# A nanobody against a glutamyl-tRNA reductase dimerisation domain

The target, a tetrapyrrole biosynthesis glutamyl-tRNA reductase dimerisation domain-containing protein from Haloferacaceae: MTDLSPDVHAVLTQLLDEAREHVRAGDSETAYELVETGETVTKNKVPAGELKARLLHGWAELPSLVEHDPAVATEYLQSMQRLLDEQSG

The starting nanobody: QVQLQESGGGLVQAGGSLRLSCAASGTIFRIRMMGWYRQAPGKEREFVATILSNGKTRYADSVKGRFTISRDNAKNTVYLQMNSLKPEDTAVYYCAVLASPSYSGDDIGLYWGQGTQVTVSS

Modelled complex:
Amino acid sequence: MTDLSPDVHAVLTQLLDEAREHVRAGDSETAYELVETGETVTKNKVPAGELKARLLHGWAELPSLVEHDPAVATEYLQSMQRLLDEQSG
Amino acid sequence: QVQLQESGGGLVQAGGSLRLSCAASGTIFRIRMMGWYRQAPGKEREFVATILSNGKTRYADSVKGRFTISRDNAKNTVYLQMNSLKPEDTAVYYCAVLASPSYSGDDIGLYWGQGTQVTVSS
């Protein structure tokens, strides 16, 4: 089992927080940029394993949710934060 | 590869101000996000402020209204203006940058500075 770096955890947490706030504000263009950035950070910085796979799935689902159901997108982002916190201790 | 150099830390009395700078250098095609984080002794590193490539900013609740993040794109430099400093702001402040060193964009990296000490005395 490979531990997630505290530095990477901090950055992913910030990206998730900012994405949630921009979705709530109706700023979908900024939210899309943050989702893209989160996906790229996850690809490059999260070790191979279940966390990486689940985060990548989440990032991939978010653009459609942001476009079609922002309230659900907000909840989905919160669930990804919980997933991240479960793995980092 | 990207290298970060922080400056501007120091000792200041409560109520005072400091301005931190962080200059990014090296092979940089695109900077996606720049930000400041801090870590007090015995505590976890915490978010302070970020500025996105589109200019939008976010702040931790504990610093909102007192700290201002800004950037100078010509110098690839991010600043943190810290006003009304309190002893609880004492920490090592780290600059963080998400950047792509090549135009492909597939190689985004997370880069951290070595940190600059801010000490706020009461």

The site was mostly helical, combining nonpolar target residues (Val8, Val11, Leu15, Leu34, Val41) with acidic ones (Asp7, Glu18, Glu21, Asp27, Glu36). Nanobody numbering is sequential rather than Kabat or IMGT. All structures and binding effects here are model predictions, not experimental findings. Each round changed the best nanobody so far, called the baseline.

## CDR3 and its neighbouring loops

Round 1 made Asp107Pro in CDR3, where the aspartate grazed the target's Asn44. The target was predicted to be held more weakly. No reliable pose emerged, possibly because proline constrained the backbone unsuitably.

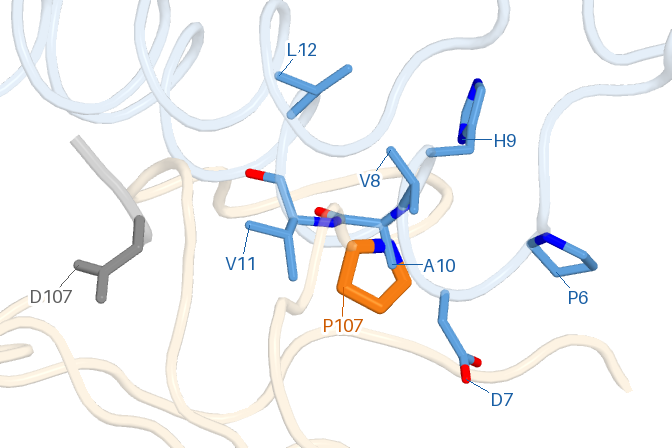
Asp107Pro overlaid on the baseline pose near target residues Pro6 to Leu12, with the old side chain gray, the new orange and the target blue. The close-ups each come from a single predicted structure, whose polar contacts are dashed; the text follows the consensus of the predictions, so the two can differ.

Round 2 combined Arg30Gln + Leu98Phe. Arg30 in CDR1 had no stable partner, while Leu98 in CDR3 lay against the target's Val11 and Val41. Expected binding fell below the baseline's. The pose was uncertain; phenylalanine may have crowded the valines, but neither change was isolated.

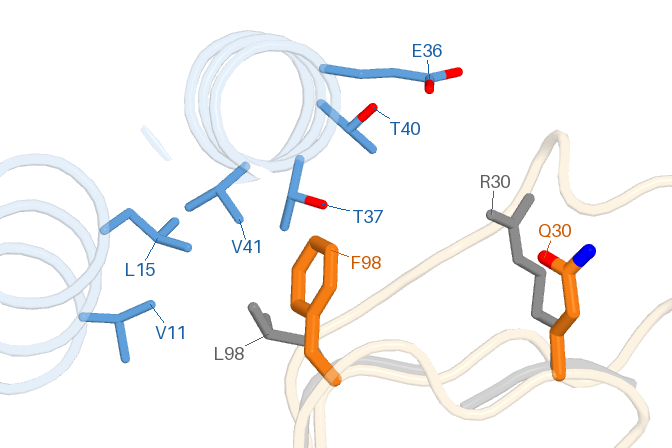
Arg30Gln + Leu98Phe with target residues Val11, Leu15, Glu36 and Val41.

Round 3 tried Ser53Gly + Tyr103Pro. Ser53 in CDR2 brushed the target's Glu33, and Tyr103 in CDR3 made no lasting contact. The pair appeared to favor binding in the model and entered the baseline. Neither new residue engaged the target steadily, but nanobody Arg30 gained a salt bridge to Glu36, suggesting an indirect effect on loop shape.

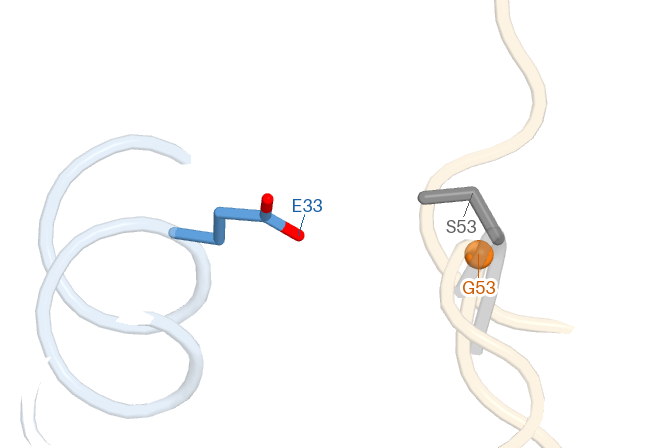
Ser53Gly beside target residue Glu33.

## CDR2 and the later residues of CDR3

Round 4 made Thr50Ser + Asn54Asp in CDR2. Thr50 rested on the target's Gln14 and hydrogen-bonded to Glu18, while Asn54 hydrogen-bonded to Thr30. This form was predicted to grip far less tightly. It had no dependable pose, perhaps through losing threonine's methyl group or adding negative charge near an acidic surface.

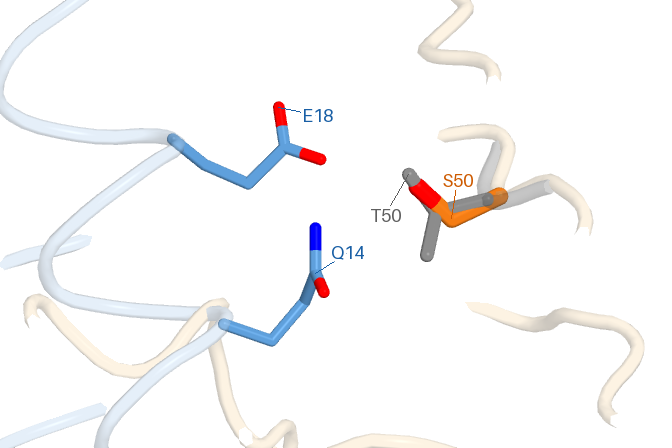
Thr50Ser overlaid on the baseline pose, with target residues Gln14 and Glu18.

Round 5 tested Asp106Ser, at a CDR3 position that skimmed the target's Thr40 and Asn44. Variant and baseline were computed to bind about equally, so the baseline stayed. Ser106 made a backbone hydrogen bond to Asn44 and nanobody Leu110 reached Val8, but the Arg30 salt bridge disappeared, plausibly cancelling those gains.

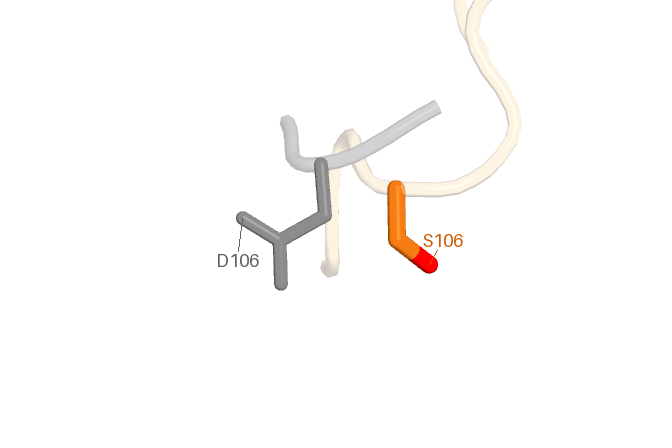
Asp106Ser, with no target residue close enough to draw.

Round 6 paired Lys56Arg + Ile108His. Lys56 in CDR2 lay against the target's His22 and formed a salt bridge with Asp27; Ile108 in CDR3 covered Thr40 and Val41. The predicted verdict was a greatly impaired binder. No convincing pose was found. Arginine kept the charge, so a polar ring replacing isoleucine seemed the likelier, though unproven, cause.

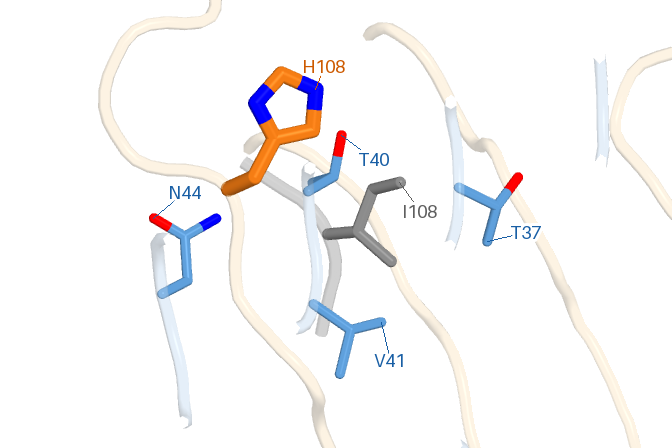
Ile108His among target residues Thr37, Thr40, Val41 and Asn44.

Round 7 made Asp106Ser + Ile108Phe, replacing the same lightly engaged aspartate and the isoleucine over the target's Thr40 and Val41. The predicted hold became much weaker. The pose was again unresolved. Since Asp106Ser alone had been neutral, this implicated Phe108 and suggested that rings fitted poorly there, polar or not.

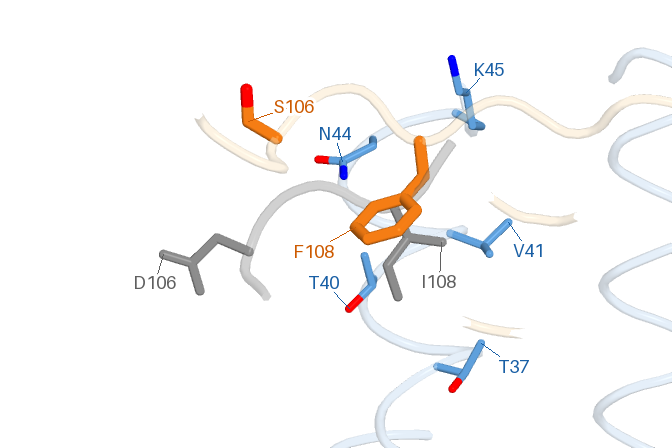
Asp106Ser + Ile108Phe with target residues Thr40, Val41, Asn44 and Lys45.

Round 8 introduced Asn54Tyr at the CDR2 residue hydrogen-bonded to the target's Thr30. Expected binding was far below the baseline's. The model could not place the variant confidently; tyrosine was probably too large to reproduce asparagine's short polar contact.

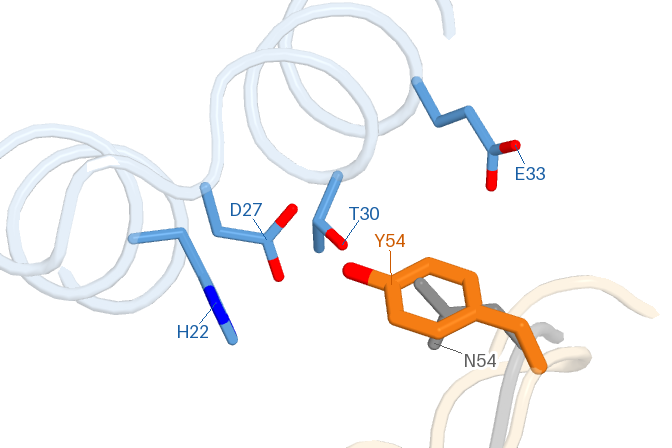
Asn54Tyr overlaid on the baseline pose near target residues His22, Asp27, Thr30 and Glu33.

Round 9 tested Leu110Ile in CDR3, where leucine touched the target's Asp7 and Val11. On its own, the change was predicted to favor binding, and it joined the baseline. Ile110 met Val8, Val11 and Lys45, while nanobody framework residue Tyr37 gained a hydrogen bond to Gln14. Branching nearer the backbone apparently suited the valine surface.

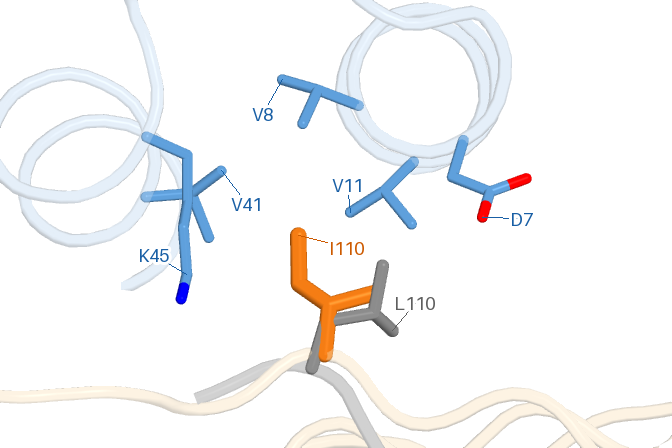
Leu110Ile with target residues Asp7, Val8, Val11 and Lys45.

## Around the CDR2 face

Round 10 combined Leu52Met + Gly105Ser. Leu52 in CDR2 sat on the target's Leu34, and Gly105 in CDR3 grazed Thr40. The modelled grip was weaker. Met52 kept Leu34 and added Thr30, while Ser105 still grazed Thr40, so the contacts did not explain the decline.

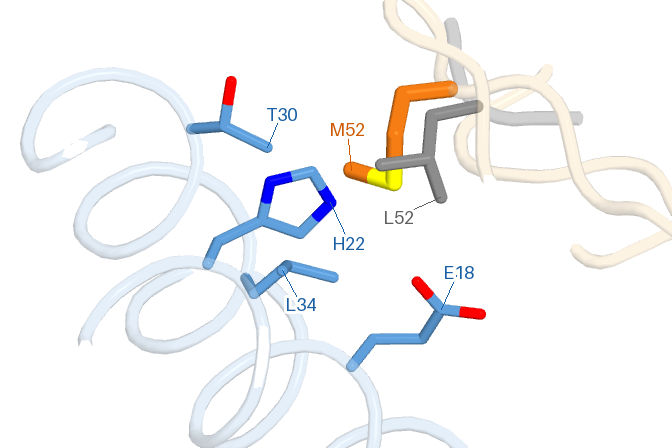
Leu52Met with target residues His22, Thr30 and Leu34.

Round 11 made Lys56His, replacing the lysine that met the target's His22 and Asp27. Against the baseline, the variant was predicted to bind more weakly. His56 retained His22 but lost the Asp27 salt bridge, and the bond from nanobody Tyr37 to Gln14 vanished. Histidine, shorter and mostly uncharged, was presumably a poor partner for aspartate.

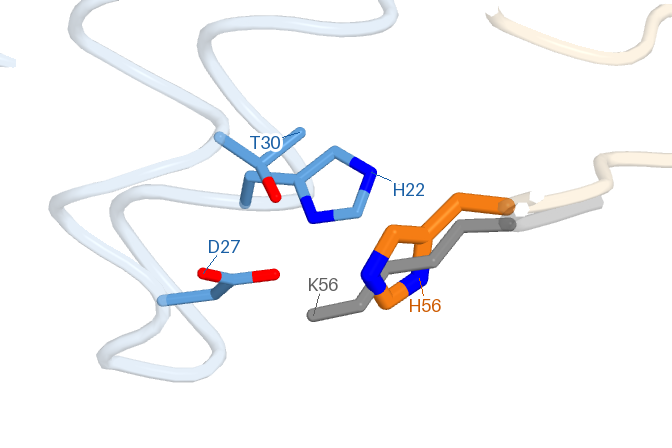
Lys56His with target residues His22, Asp27 and Thr30.

Round 12 tried Thr50Asn + Leu52Glu, altering the contacts with the target's Gln14 and Glu18, and with Leu34, respectively. The computed result was a severely impaired binder. No credible pose remained. Glutamate beside a leucine on an acidic target was a plausible cause, as was losing threonine's fit.

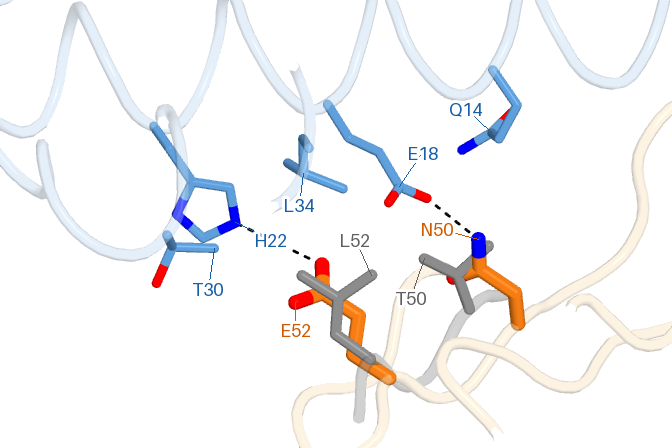
Thr50Asn + Leu52Glu with target residues Gln14, Glu18 and Leu34.

Round 13 made Arg32Tyr + Arg58Ile. Arg32 in CDR1 packed against and hydrogen-bonded to the target's Thr37; Arg58 in CDR2 lay along Glu18 and Glu21, forming a salt bridge with Glu18. The target was predicted to be held far more weakly. Tyr32 still touched Thr37, and Ile58 met Glu18 and His22, but both polar bonds were gone. Nanobody Thr50, Lys56 and Leu98 also lost contacts, suggesting wider loosening.

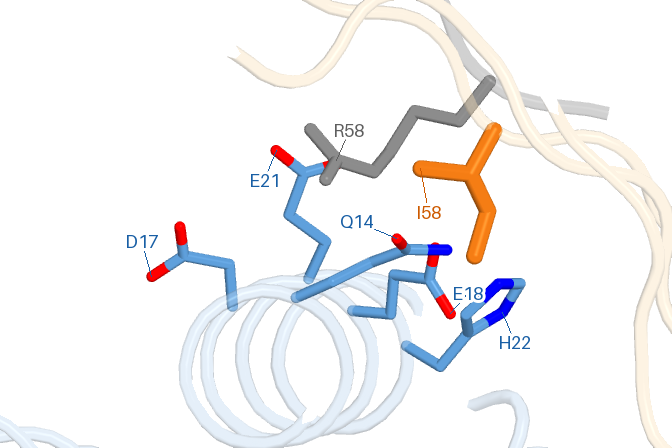
Arg58Ile with target residues Glu18, Glu21 and His22.

## CDR3 and the CDR1 and CDR2 arginines

Round 14 paired Ser100Asp + Gly105Pro in CDR3. Ser100 had no steady partner, and Gly105 skimmed the target's Thr40. Expected binding exceeded the baseline's, and both changes were kept. Asp100 remained unengaged and Pro105 brushed Thr40 and Asn44. Nanobody Ile108 gained a backbone hydrogen bond to Lys45 but left Val41, while Arg30 and Asp106 lost their bonds to Glu36 and Asn44. This exchange did not clearly explain the gain; proline may have stiffened the loop.

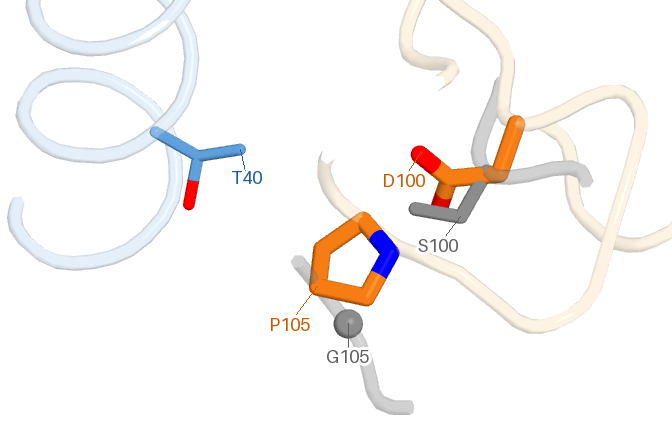
Ser100Asp + Gly105Pro with target residue Thr40.

Round 15 tested Arg32Lys + Leu98Lys. Arg32 now formed a salt bridge with the target's Glu36 besides holding Thr37, and Leu98 nestled among Val11, Leu15 and Val41. Together the changes strongly disfavored predicted binding. The pose was uncertain, as might follow from burying a charge among nonpolar residues, although Lys32 could have contributed.

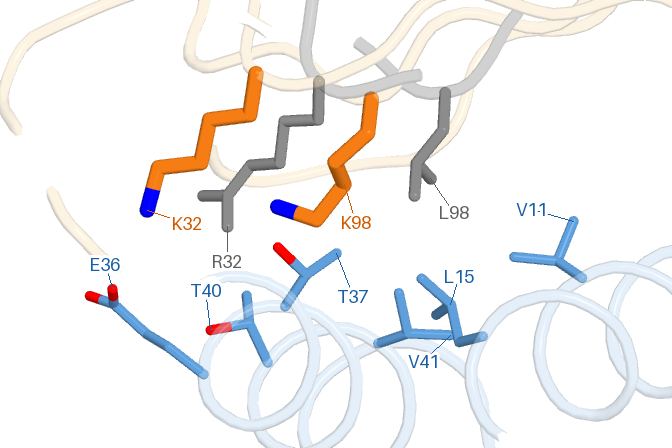
Arg32Lys + Leu98Lys with target residues Val11, Leu15, Glu36, Thr37 and Val41.

Round 16 combined Leu98Phe + Gly109Ser, changing that same leucine and a CDR3 glycine that grazed the target's Lys45. The modelled grip was much weaker. Phe98 kept Val11 and Leu15 but traded Val41 for Thr37, and Ser109 had no stable contact. Nanobody Ile108 left Asn44 and Ile110 left Val8, so either added bulk or lost glycine flexibility may have displaced the loop.

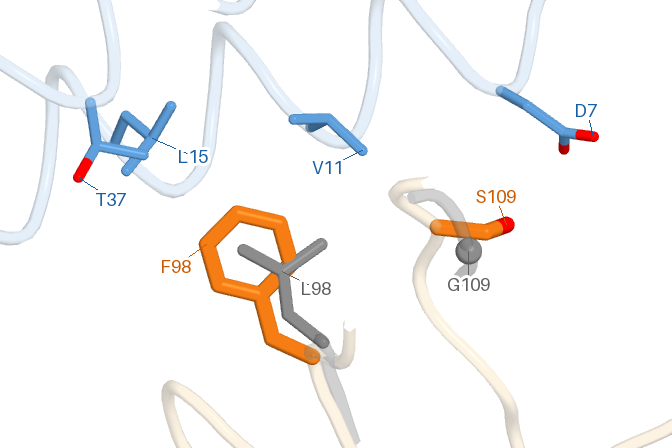
Leu98Phe + Gly109Ser, with the baseline overlaid on the new pose, near target residues Val11, Leu15 and Thr37.

Round 17 made Ser104Asp at a CDR3 position without a regular target partner. Predicted binding was about equal, and the baseline stood. Asp104 was likewise unengaged, probably explaining the tolerance, although nanobody Tyr37 and Asp106 added contacts with Gln14 and Asn44.

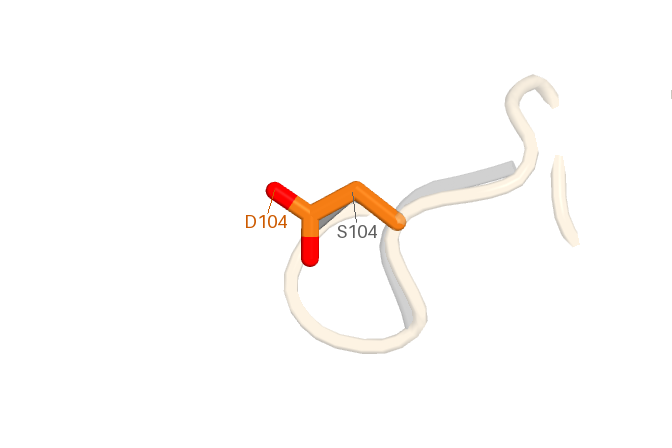
Ser104Asp, with no target residue within drawing range.

Round 18 tried Arg32Lys + Arg58Ser, replacing the arginines paired with the target's Glu36 and Glu18. The prediction was a greatly impaired binder. Lys32 merely touched Thr37 and Ser58 only Glu18. Both salt bridges and the Thr37 hydrogen bond were lost, suggesting that arginine's reach and geometry mattered, though the two positions were not separated.

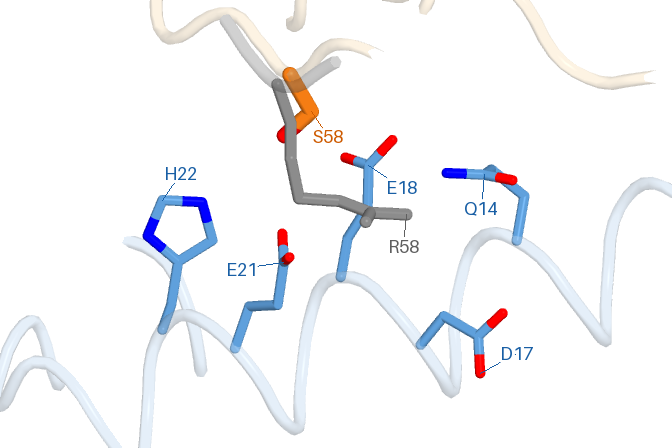
Arg58Ser with target residues Gln14, Glu18 and Glu21.

## The assembled interface

The best design came from round 14 and carried Ser53Gly + Ser100Asp + Tyr103Pro + Gly105Pro + Leu110Ile. Its modelled interface was confident, and it was predicted to bind far better than the start.

Its sequence: QVQLQESGGGLVQAGGSLRLSCAASGTIFRIRMMGWYRQAPGKEREFVATILGNGKTRYADSVKGRFTISRDNAKNTVYLQMNSLKPEDTAVYYCAVLADPSPSPDDIGIYWGQGTQVTVSS

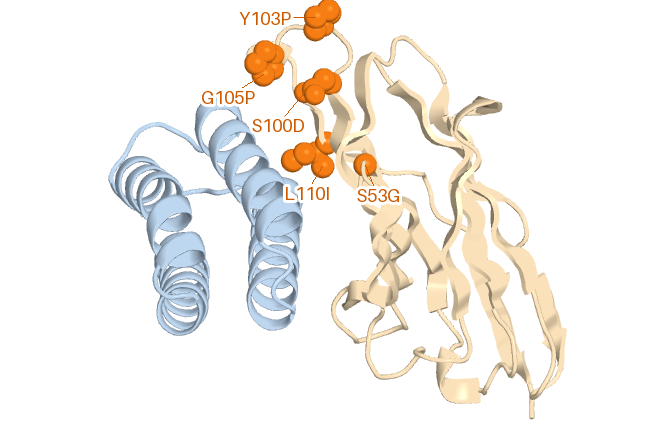
The final complex, with the target pale blue, the nanobody pale orange and side chains differing from the start as orange spheres.

## What the target wants

The predictions favored aliphatic CDR3 side chains: Leu98 against the target's Val11, Leu15 and Val41, Ile108 against Thr40 and Asn44, and Ile110 against Val8 and Val11. Nanobody Leu52 covered Leu34, while Met33, Tyr37 and Phe47 gathered around Gln14, and Trp112 held Asp7.

They also favored long, positive nanobody side chains facing the target's acids: Arg32 at Glu36, Lys56 at Asp27 and Arg58 at Glu18. Compact polar Thr50 and Asn54 supplied hydrogen bonds to Glu18 and Thr30. Glycine at 53 and prolines at 103 and 105 belonged to favorable pairs, whereas proline at 107 was unfavorable.

The changes to avoid, on these predictions, were rings at nanobody positions 54, 98 and 108, charge at 52, 54 or 98, and loss of the salt bridges, with the caution that much of this evidence came from paired changes.